Interviewer: The surface our antibody Fv covers is a patch of helices and loops on acyl carrier protein from Rhizobium.

The target sequence is: MSDVAERVKKTIAGYLDIPTDDVSDRASFSDDLGLDSLAMMELVIAFEEEFSVEFDDRSVEATKTVADAIAAVSALCSPPE

The starting binder is: VH: QVQLVQSGAEVKKPGSSVKVSCKASGGSISDSTVSWVRQAPGQGLEWMGWILPRFDATNYAQKFQGRVIITADESSNTAYMELNSLKSEDTAVYYCAKRQRPGPGPGGPGLGFALDIWGQGTMVTVSS VL: DIVLTQTPLSLPVSLGDQASISCRSSQSLLRYGLHNYLHWYLQKPGQSPKLLIYKASNRASGVPDRFSGSGSGTDFTLKISRVEAEDLGVYFCSQSGSSEPLTFGAGTKLELK

What does that surface offer?

Designer: A hydrophobic strip of Leu38, Met41, Val44 and Ile45, covered mainly by CDR-H2 and bordered by Glu42, Glu48 and Glu49, which pair with heavy-chain arginines. Nearby, CDR-H3 and CDR-L1 meet the stretch from Gly14 to Ile18.

H: and L: mark the binder's heavy and light chains, unprefixed residues are the target's, and numbering runs sequentially along each chain. Every structure and outcome here comes from computation, not from an assay. Each mutant is compared with the template, the best design so far.

Interviewer: Tell me plainly whether H:R54Q, H:R99E, H:G110T and L:L34G together help or harm binding.

Designer: They are predicted to harm it, so the template stays. The salt bridges from H:Arg54 to Glu48 and H:Arg99 to Glu42 disappear, as does L:Leu34's contact with Ile18. The binder adopts another pose, with H:Gln54 against Ala62 and H:Thr110 against Ser28 and Thr65. Losing positive charge beside an acidic surface is a plausible cause.

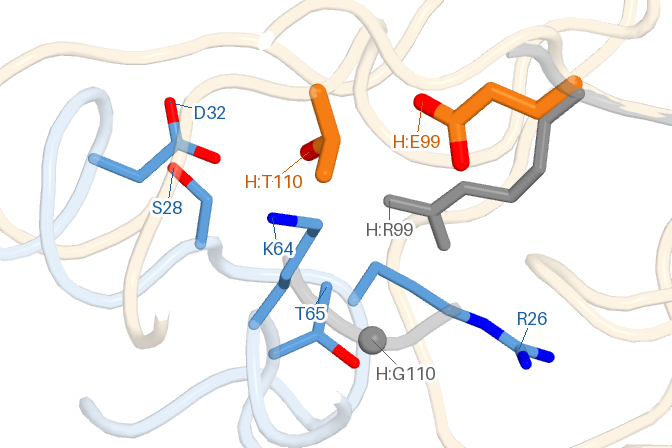
H:G110T and H:R99E near Ser28, Asp32 and Thr65, with the old binder laid onto the new pose, old side chains gray, new ones orange and target residues blue. Dashes in these pictures mark polar contacts in a single prediction; the description keeps to bonds found in a majority of the models.

Interviewer: Briefly: H:R54K, H:A57R, H:G110S and L:H35F, and binding?

Designer: They impair it badly in the prediction. The template has H:Ala57 against Met41 and L:His35 hydrogen-bonded to the backbone of Leu16 and Asp17. Arginine might crowd the first site, and phenylalanine cannot make those bonds, but the mutant has no reliable pose to check.

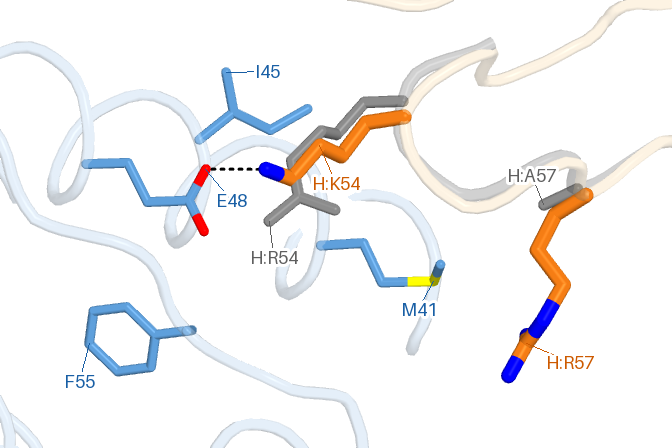
H:R54K and H:A57R with Met41, Ile45, Glu48 and Phe55.

Interviewer: How does H:G110D alter the way the binder recognises the target?

Designer: Predicted recognition is essentially unchanged, so the glycine stays. Its backbone hydrogen bond to Tyr15 is lost, and the aspartate sits near the like-charged Asp17. New CDR-H3 contacts with Thr11, Ala46 and Glu49 may compensate.

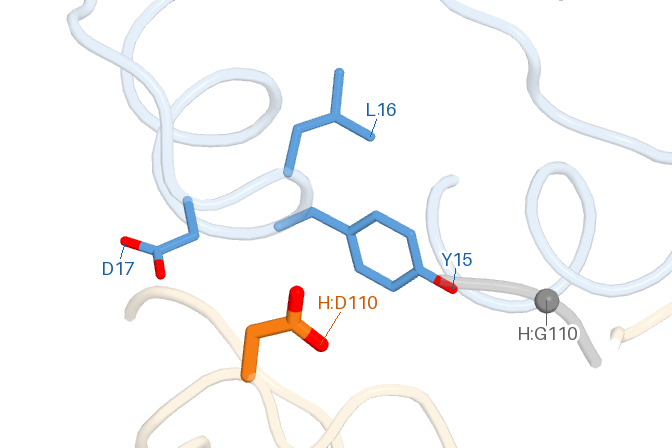
H:G110D with Tyr15, Leu16 and Asp17, the old binder laid onto the new pose.

Interviewer: Do H:P102R and L:Y32S help or harm?

Designer: Neither, really, in the model, and they are not kept. H:Pro102's contacts with Tyr15 and Glu42 go, and serine only grazes the loop where L:Tyr32 covers Leu16, Leu33 and Gly34. H:Phe113 gains a contact with Ala39. Apparently neither original side chain is indispensable.

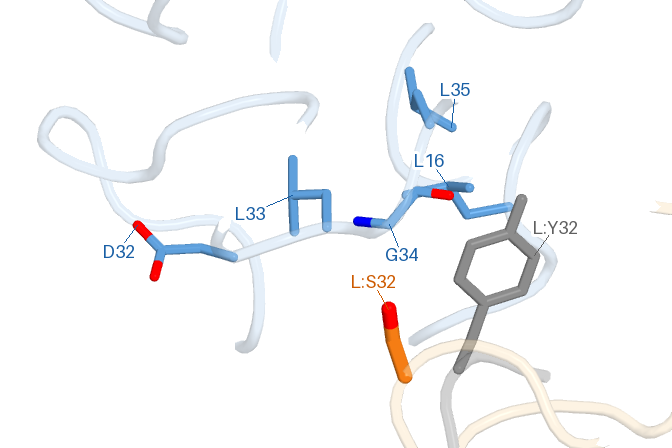
L:Y32S with Leu16, Asp32, Leu33 and Gly34.

Interviewer: H:R99D alone, and binding?

Designer: It impairs predicted binding and is dropped. The salt bridge with Glu42 gives way to two negative charges close together. With just one change, the inference is fairly direct: an acid suits this position poorly.

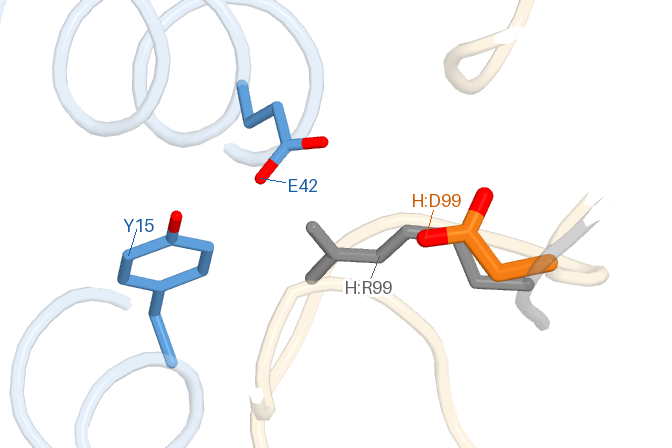
H:R99D with Tyr15 and Glu42.

Interviewer: How does H:D31R alter recognition?

Designer: Predicted recognition improves, and this becomes the template. In CDR-H1, the aspartate only brushes Ile45. Arginine lies along Ile45 and Glu49 and forms a salt bridge with the latter. Its hydrocarbon stem and charged tip seem well matched to a spot where hydrophobic surface meets acid.

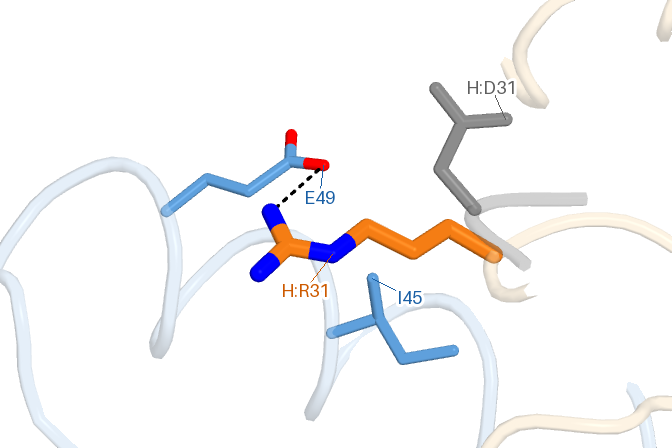
H:D31R with Ile45 and Glu49.

Interviewer: Do H:F55L, H:G103N, L:R31L and L:H35Y help or harm?

Designer: They are predicted to harm binding severely, and the template stands. In it, H:Phe55 covers Met41, Val44 and Ile45, and L:His35 hydrogen-bonds to Asp17, while the other two positions are peripheral. The model cannot place the mutant with confidence, so the cause stays open.

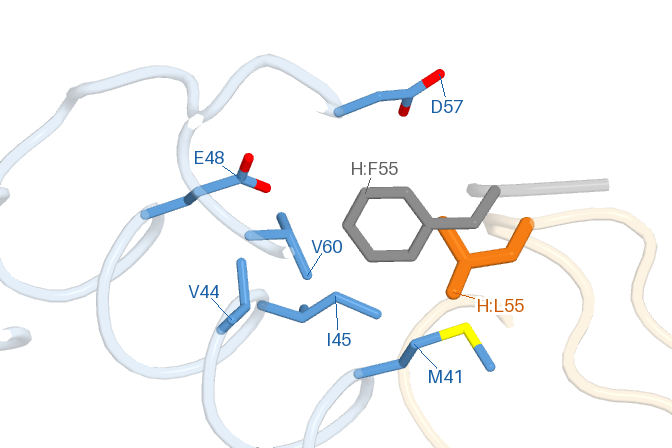
H:F55L with Met41, Val44, Ile45 and Val60.

Interviewer: Briefly: H:R31F, H:R54K, H:P102K and L:Y32T?

Designer: They impair modelled binding and are set aside. H:Phe31 keeps the Ile45 contact but cannot pair with Glu49. H:Lys54 keeps the Glu48 salt bridge but loses the hydrogen bond to the backbone of the target's Phe55. H:Lys102 finds no steady partner, and L:Thr32 gives up most of the tyrosine's coverage. The losses may add up.

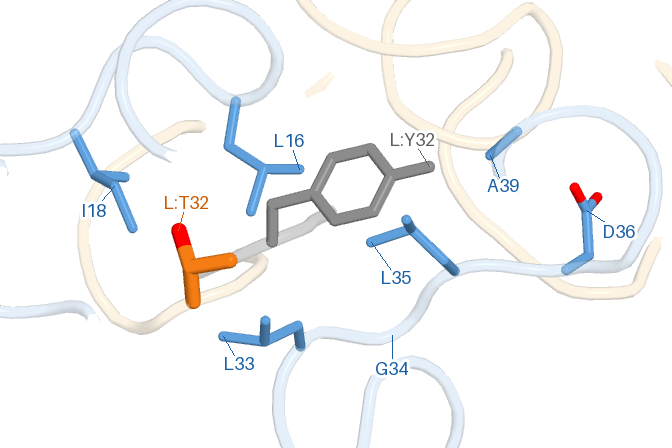
L:Y32T with Leu16, Ile18, Leu33 and Gly34.

Interviewer: What does H:G103P do to recognition?

Designer: Predicted recognition is about the same, so it is not adopted. Proline restricts the CDR-H3 backbone, but like glycine it merely skims Tyr15.

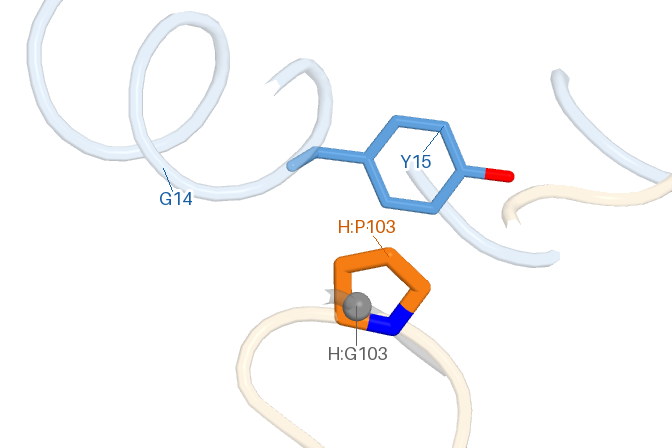
H:G103P with Gly14 and Tyr15.

Interviewer: Plainly, do H:G103Y and L:R31S help or harm?

Designer: Neither, by the prediction, and the template stays. The tyrosine rests against Gly14, Tyr15 and Ala46, and H:Arg31 gains a salt bridge with Glu48, while L:Ser31 loses a faint contact with Gly34. The contacts don't explain why the additions bring no gain.

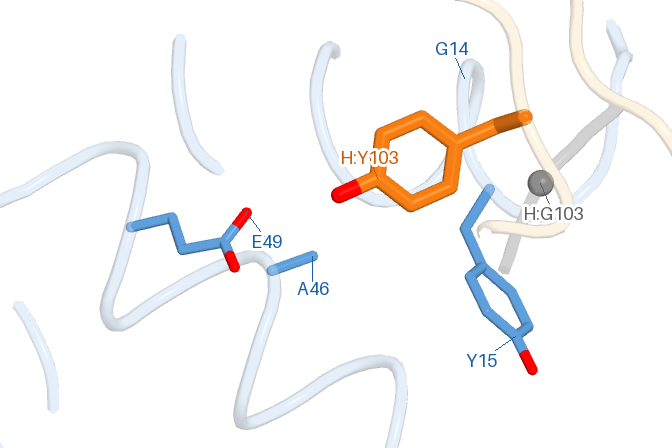
H:G103Y with Gly14, Tyr15, Ala46 and Glu49.

Interviewer: H:R54M, H:P109K, L:Y32F and L:L34K, and binding?

Designer: They impair it greatly in the model, so none is kept. Methionine still touches Ile45 but loses arginine's links to Glu48 and the Phe55 backbone. The lysines give up H:Pro109's contacts with Tyr15 and Leu16 and L:Leu34's with Ile18, and L:Phe32 retains only Leu16. The pose shifts, probably because both sides of the interface weaken together.

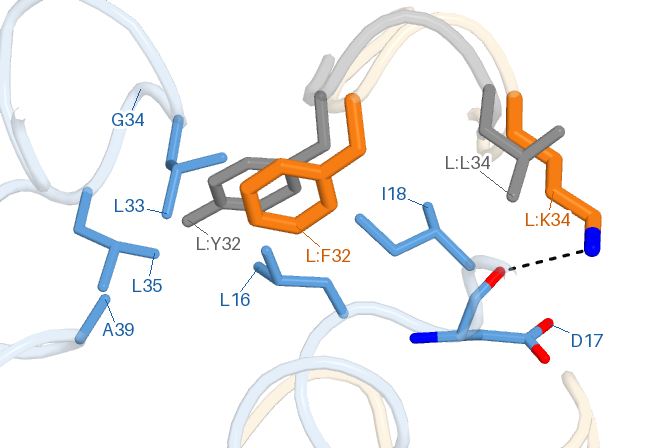
L:Y32F and L:L34K with Leu16, Asp17, Ile18 and Leu33.

Interviewer: How do H:R54L, H:P102R, H:G110Y and L:H35Y alter recognition?

Designer: Predicted recognition worsens sharply, and the template holds. No dependable pose emerges. Leucine cannot form H:Arg54's salt bridge, and the tyrosines add bulk where H:Gly110 bonds to Tyr15 and Glu42 and L:His35 to Asp17. Any of these could contribute.

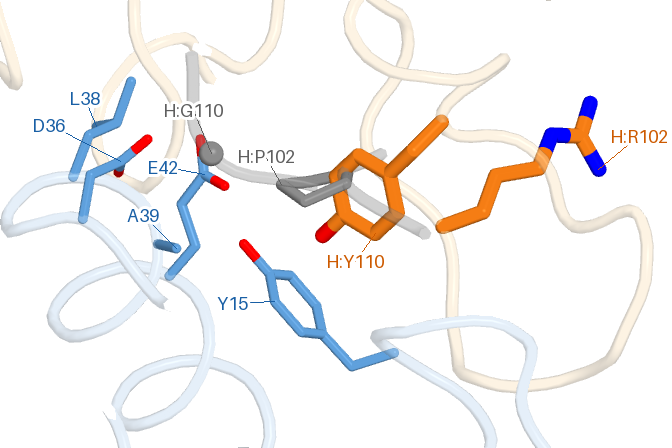
H:G110Y and H:P102R with Tyr15, Leu38 and Glu42, the mutant laid onto the earlier design's pose.

Interviewer: Do H:T33V and H:G110N help or harm?

Designer: They are predicted to help, and both enter the template. Valine, threonine's nonpolar look-alike, keeps the Leu38 contact and adds Glu42. H:Asn110 trades glycine's backbone bonds for a hydrogen bond to the Tyr15 backbone, and lies against Asp17 without bringing a negative charge. H:Arg31 rests less on Glu49 but adds a salt bridge to Glu48, and H:Arg101 settles against Glu42 and Ile45. I cannot divide the credit between the changes.

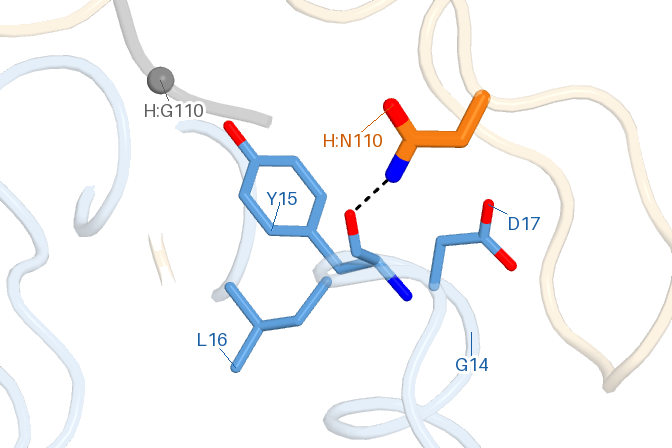
H:G110N with Gly14, Tyr15, Leu16 and Asp17, the old binder laid onto the new pose.

Interviewer: Briefly: H:F55L, H:P104S, H:G105K and H:F113G?

Designer: No real predicted effect, so they are left out. Leucine still covers Met41, Val44 and Ile45, though not Val60, suggesting that a smaller hydrophobic residue can serve. The three new CDR-H3 residues make no lasting contact, which costs H:Phe113's hold on Tyr15. H:Arg54 loses its backbone bond and H:Arg31 its Glu48 bridge, but a new bridge from H:Arg54 to Glu54 may offset that.

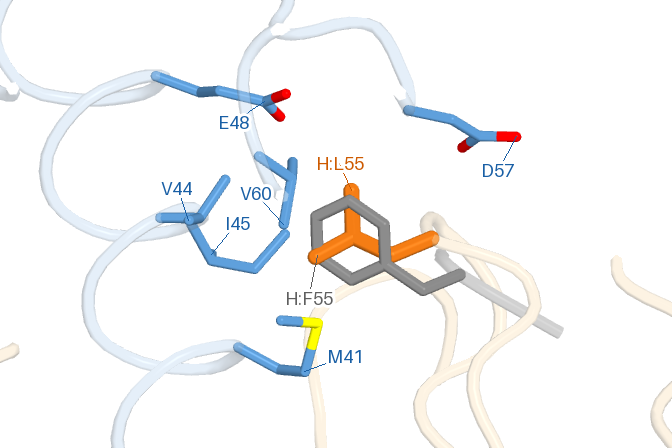
H:F55L with Met41, Val44, Ile45 and Val60.

Interviewer: How do H:R31P and H:P102A alter recognition?

Designer: Recognition is predicted to worsen greatly, and the template is retained. Proline loses the salt bridges to Glu48 and Glu49 and scarcely reaches Ile45. H:Val33 and H:Arg101 also lose contacts. Since H:Ala102 still meets Tyr15, position 31 is the likelier cause.

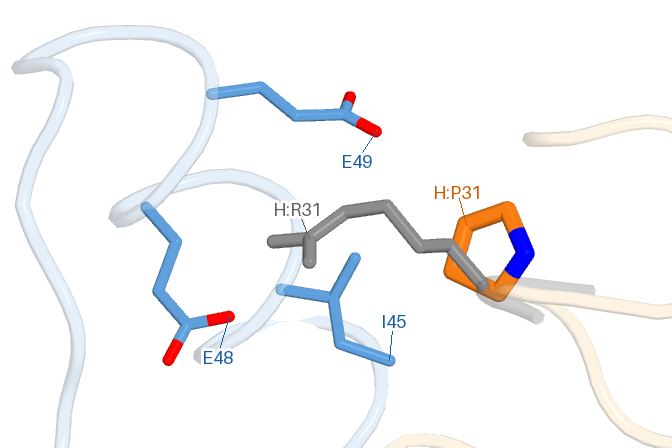
H:R31P with Ile45, Glu48 and Glu49.

Interviewer: Do H:R99Y, H:Q100R, L:Y32R and L:G33N help or harm?

Designer: They help, the model predicts, and this is the new template. H:Tyr99 replaces the Glu42 salt bridge with a hydrogen bond and close packing, so positive charge there appears optional. H:Arg100, like the glutamine, has no steady contact. L:Arg32 exchanges tyrosine's packing for a hydrogen bond to the Asp32 backbone, and L:Asn33 bonds to the Leu16 backbone, where glycine has no partner. Those gains may outweigh losing H:Val33's Leu38 contact and H:Asn110's bond to Tyr15, but no change is isolated.

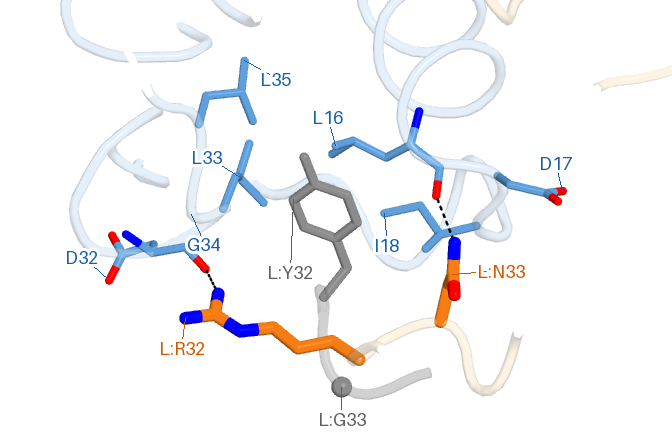
L:Y32R and L:G33N with Leu16, Asp17, Asp32 and Leu33.

Interviewer: H:R101D, H:P102G, H:G103S and L:N33R, and binding?

Designer: They impair predicted binding severely and are discarded. H:Arg101 lies across Tyr15, Glu42 and Ile45 and pairs with Glu49, whereas aspartate confronts Glu49 with a like charge. H:Gly102 and H:Ser103 leave Tyr15, and L:Arg33 loses the Leu16 bond. I suspect the charge reversal most.

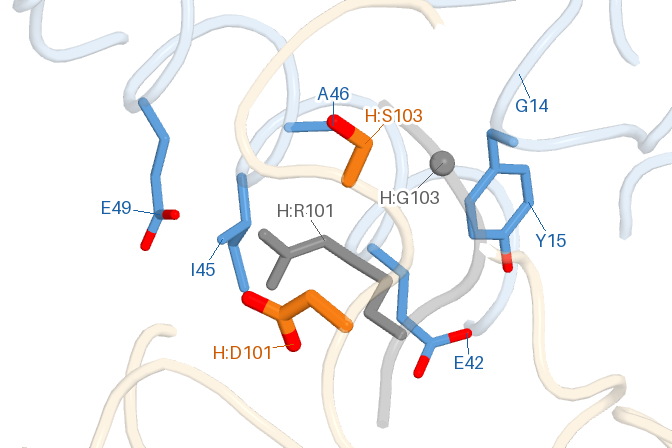
H:R101D and H:G103S with Tyr15, Glu42, Ile45 and Glu49.

Interviewer: How does L:S98P alter recognition?

Designer: Predicted recognition is much the same, so the template stays. In CDR-L3, serine just brushes Asp36, while proline sits against Leu38 and Ala39. Again, extra contact brings no clear benefit.

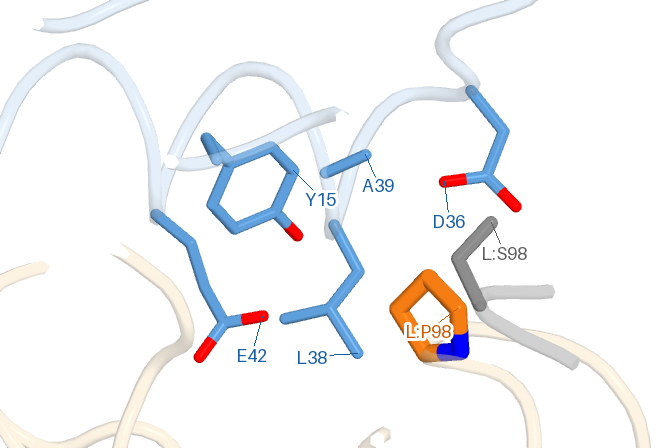
L:S98P with Asp36, Leu38 and Ala39.

Interviewer: Which design is best overall?

Designer: The one carrying H:D31R, H:T33V, H:R99Y, H:Q100R, H:G110N, L:Y32R and L:G33N. Its predicted binding is far better than the starting design's, and its modelled interface is confident.

Its sequence is: VH: QVQLVQSGAEVKKPGSSVKVSCKASGGSISRSVVSWVRQAPGQGLEWMGWILPRFDATNYAQKFQGRVIITADESSNTAYMELNSLKSEDTAVYYCAKYRRPGPGPGGPNLGFALDIWGQGTMVTVSS VL: DIVLTQTPLSLPVSLGDQASISCRSSQSLLRRNLHNYLHWYLQKPGQSPKLLIYKASNRASGVPDRFSGSGSGTDFTLKISRVEAEDLGVYFCSQSGSSEPLTFGAGTKLELK

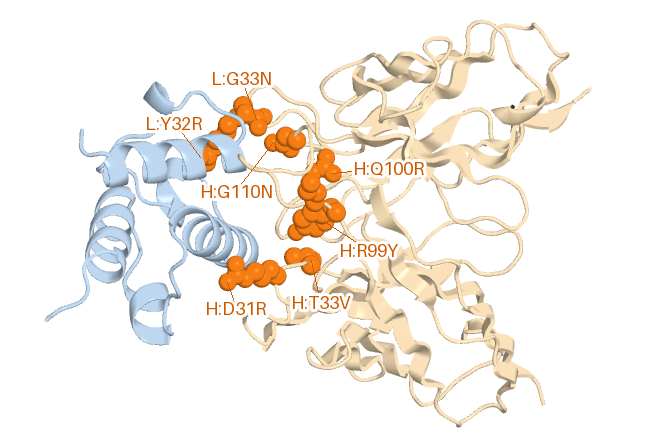
The whole final complex, with the target pale blue, the binder pale orange and side chains that differ from the start as orange spheres.

Interviewer: What does this target want from a binder?

Designer: The predictions favor a hydrophobic centre with arginines around it. H:Trp50, H:Leu52, H:Phe55 and H:Ala57 cover the strip from Leu38 to Ile45, with leucine tolerated at heavy position 55 in one mutant. H:Arg31, H:Arg54 and H:Arg101 each lie against Ile45 while pairing with Glu48 or Glu49, and H:Arg31 has the most direct support. Glu42 accepts arginine or tyrosine from heavy position 99.

On the other side, they favor hydrogen-bond donors: L:Arg32 and L:Asn33 for exposed backbone, and L:His35 for Asp17, which also pairs with L:Lys55. H:Pro102 and H:Phe113 rest on Tyr15 but seem replaceable.

They disfavor acids facing the glutamates, at heavy positions 31 and 99 and probably 101. Replacing H:Arg54 or L:His35 also looks risky: every such mutant fares worse in the model, though always with other changes alongside.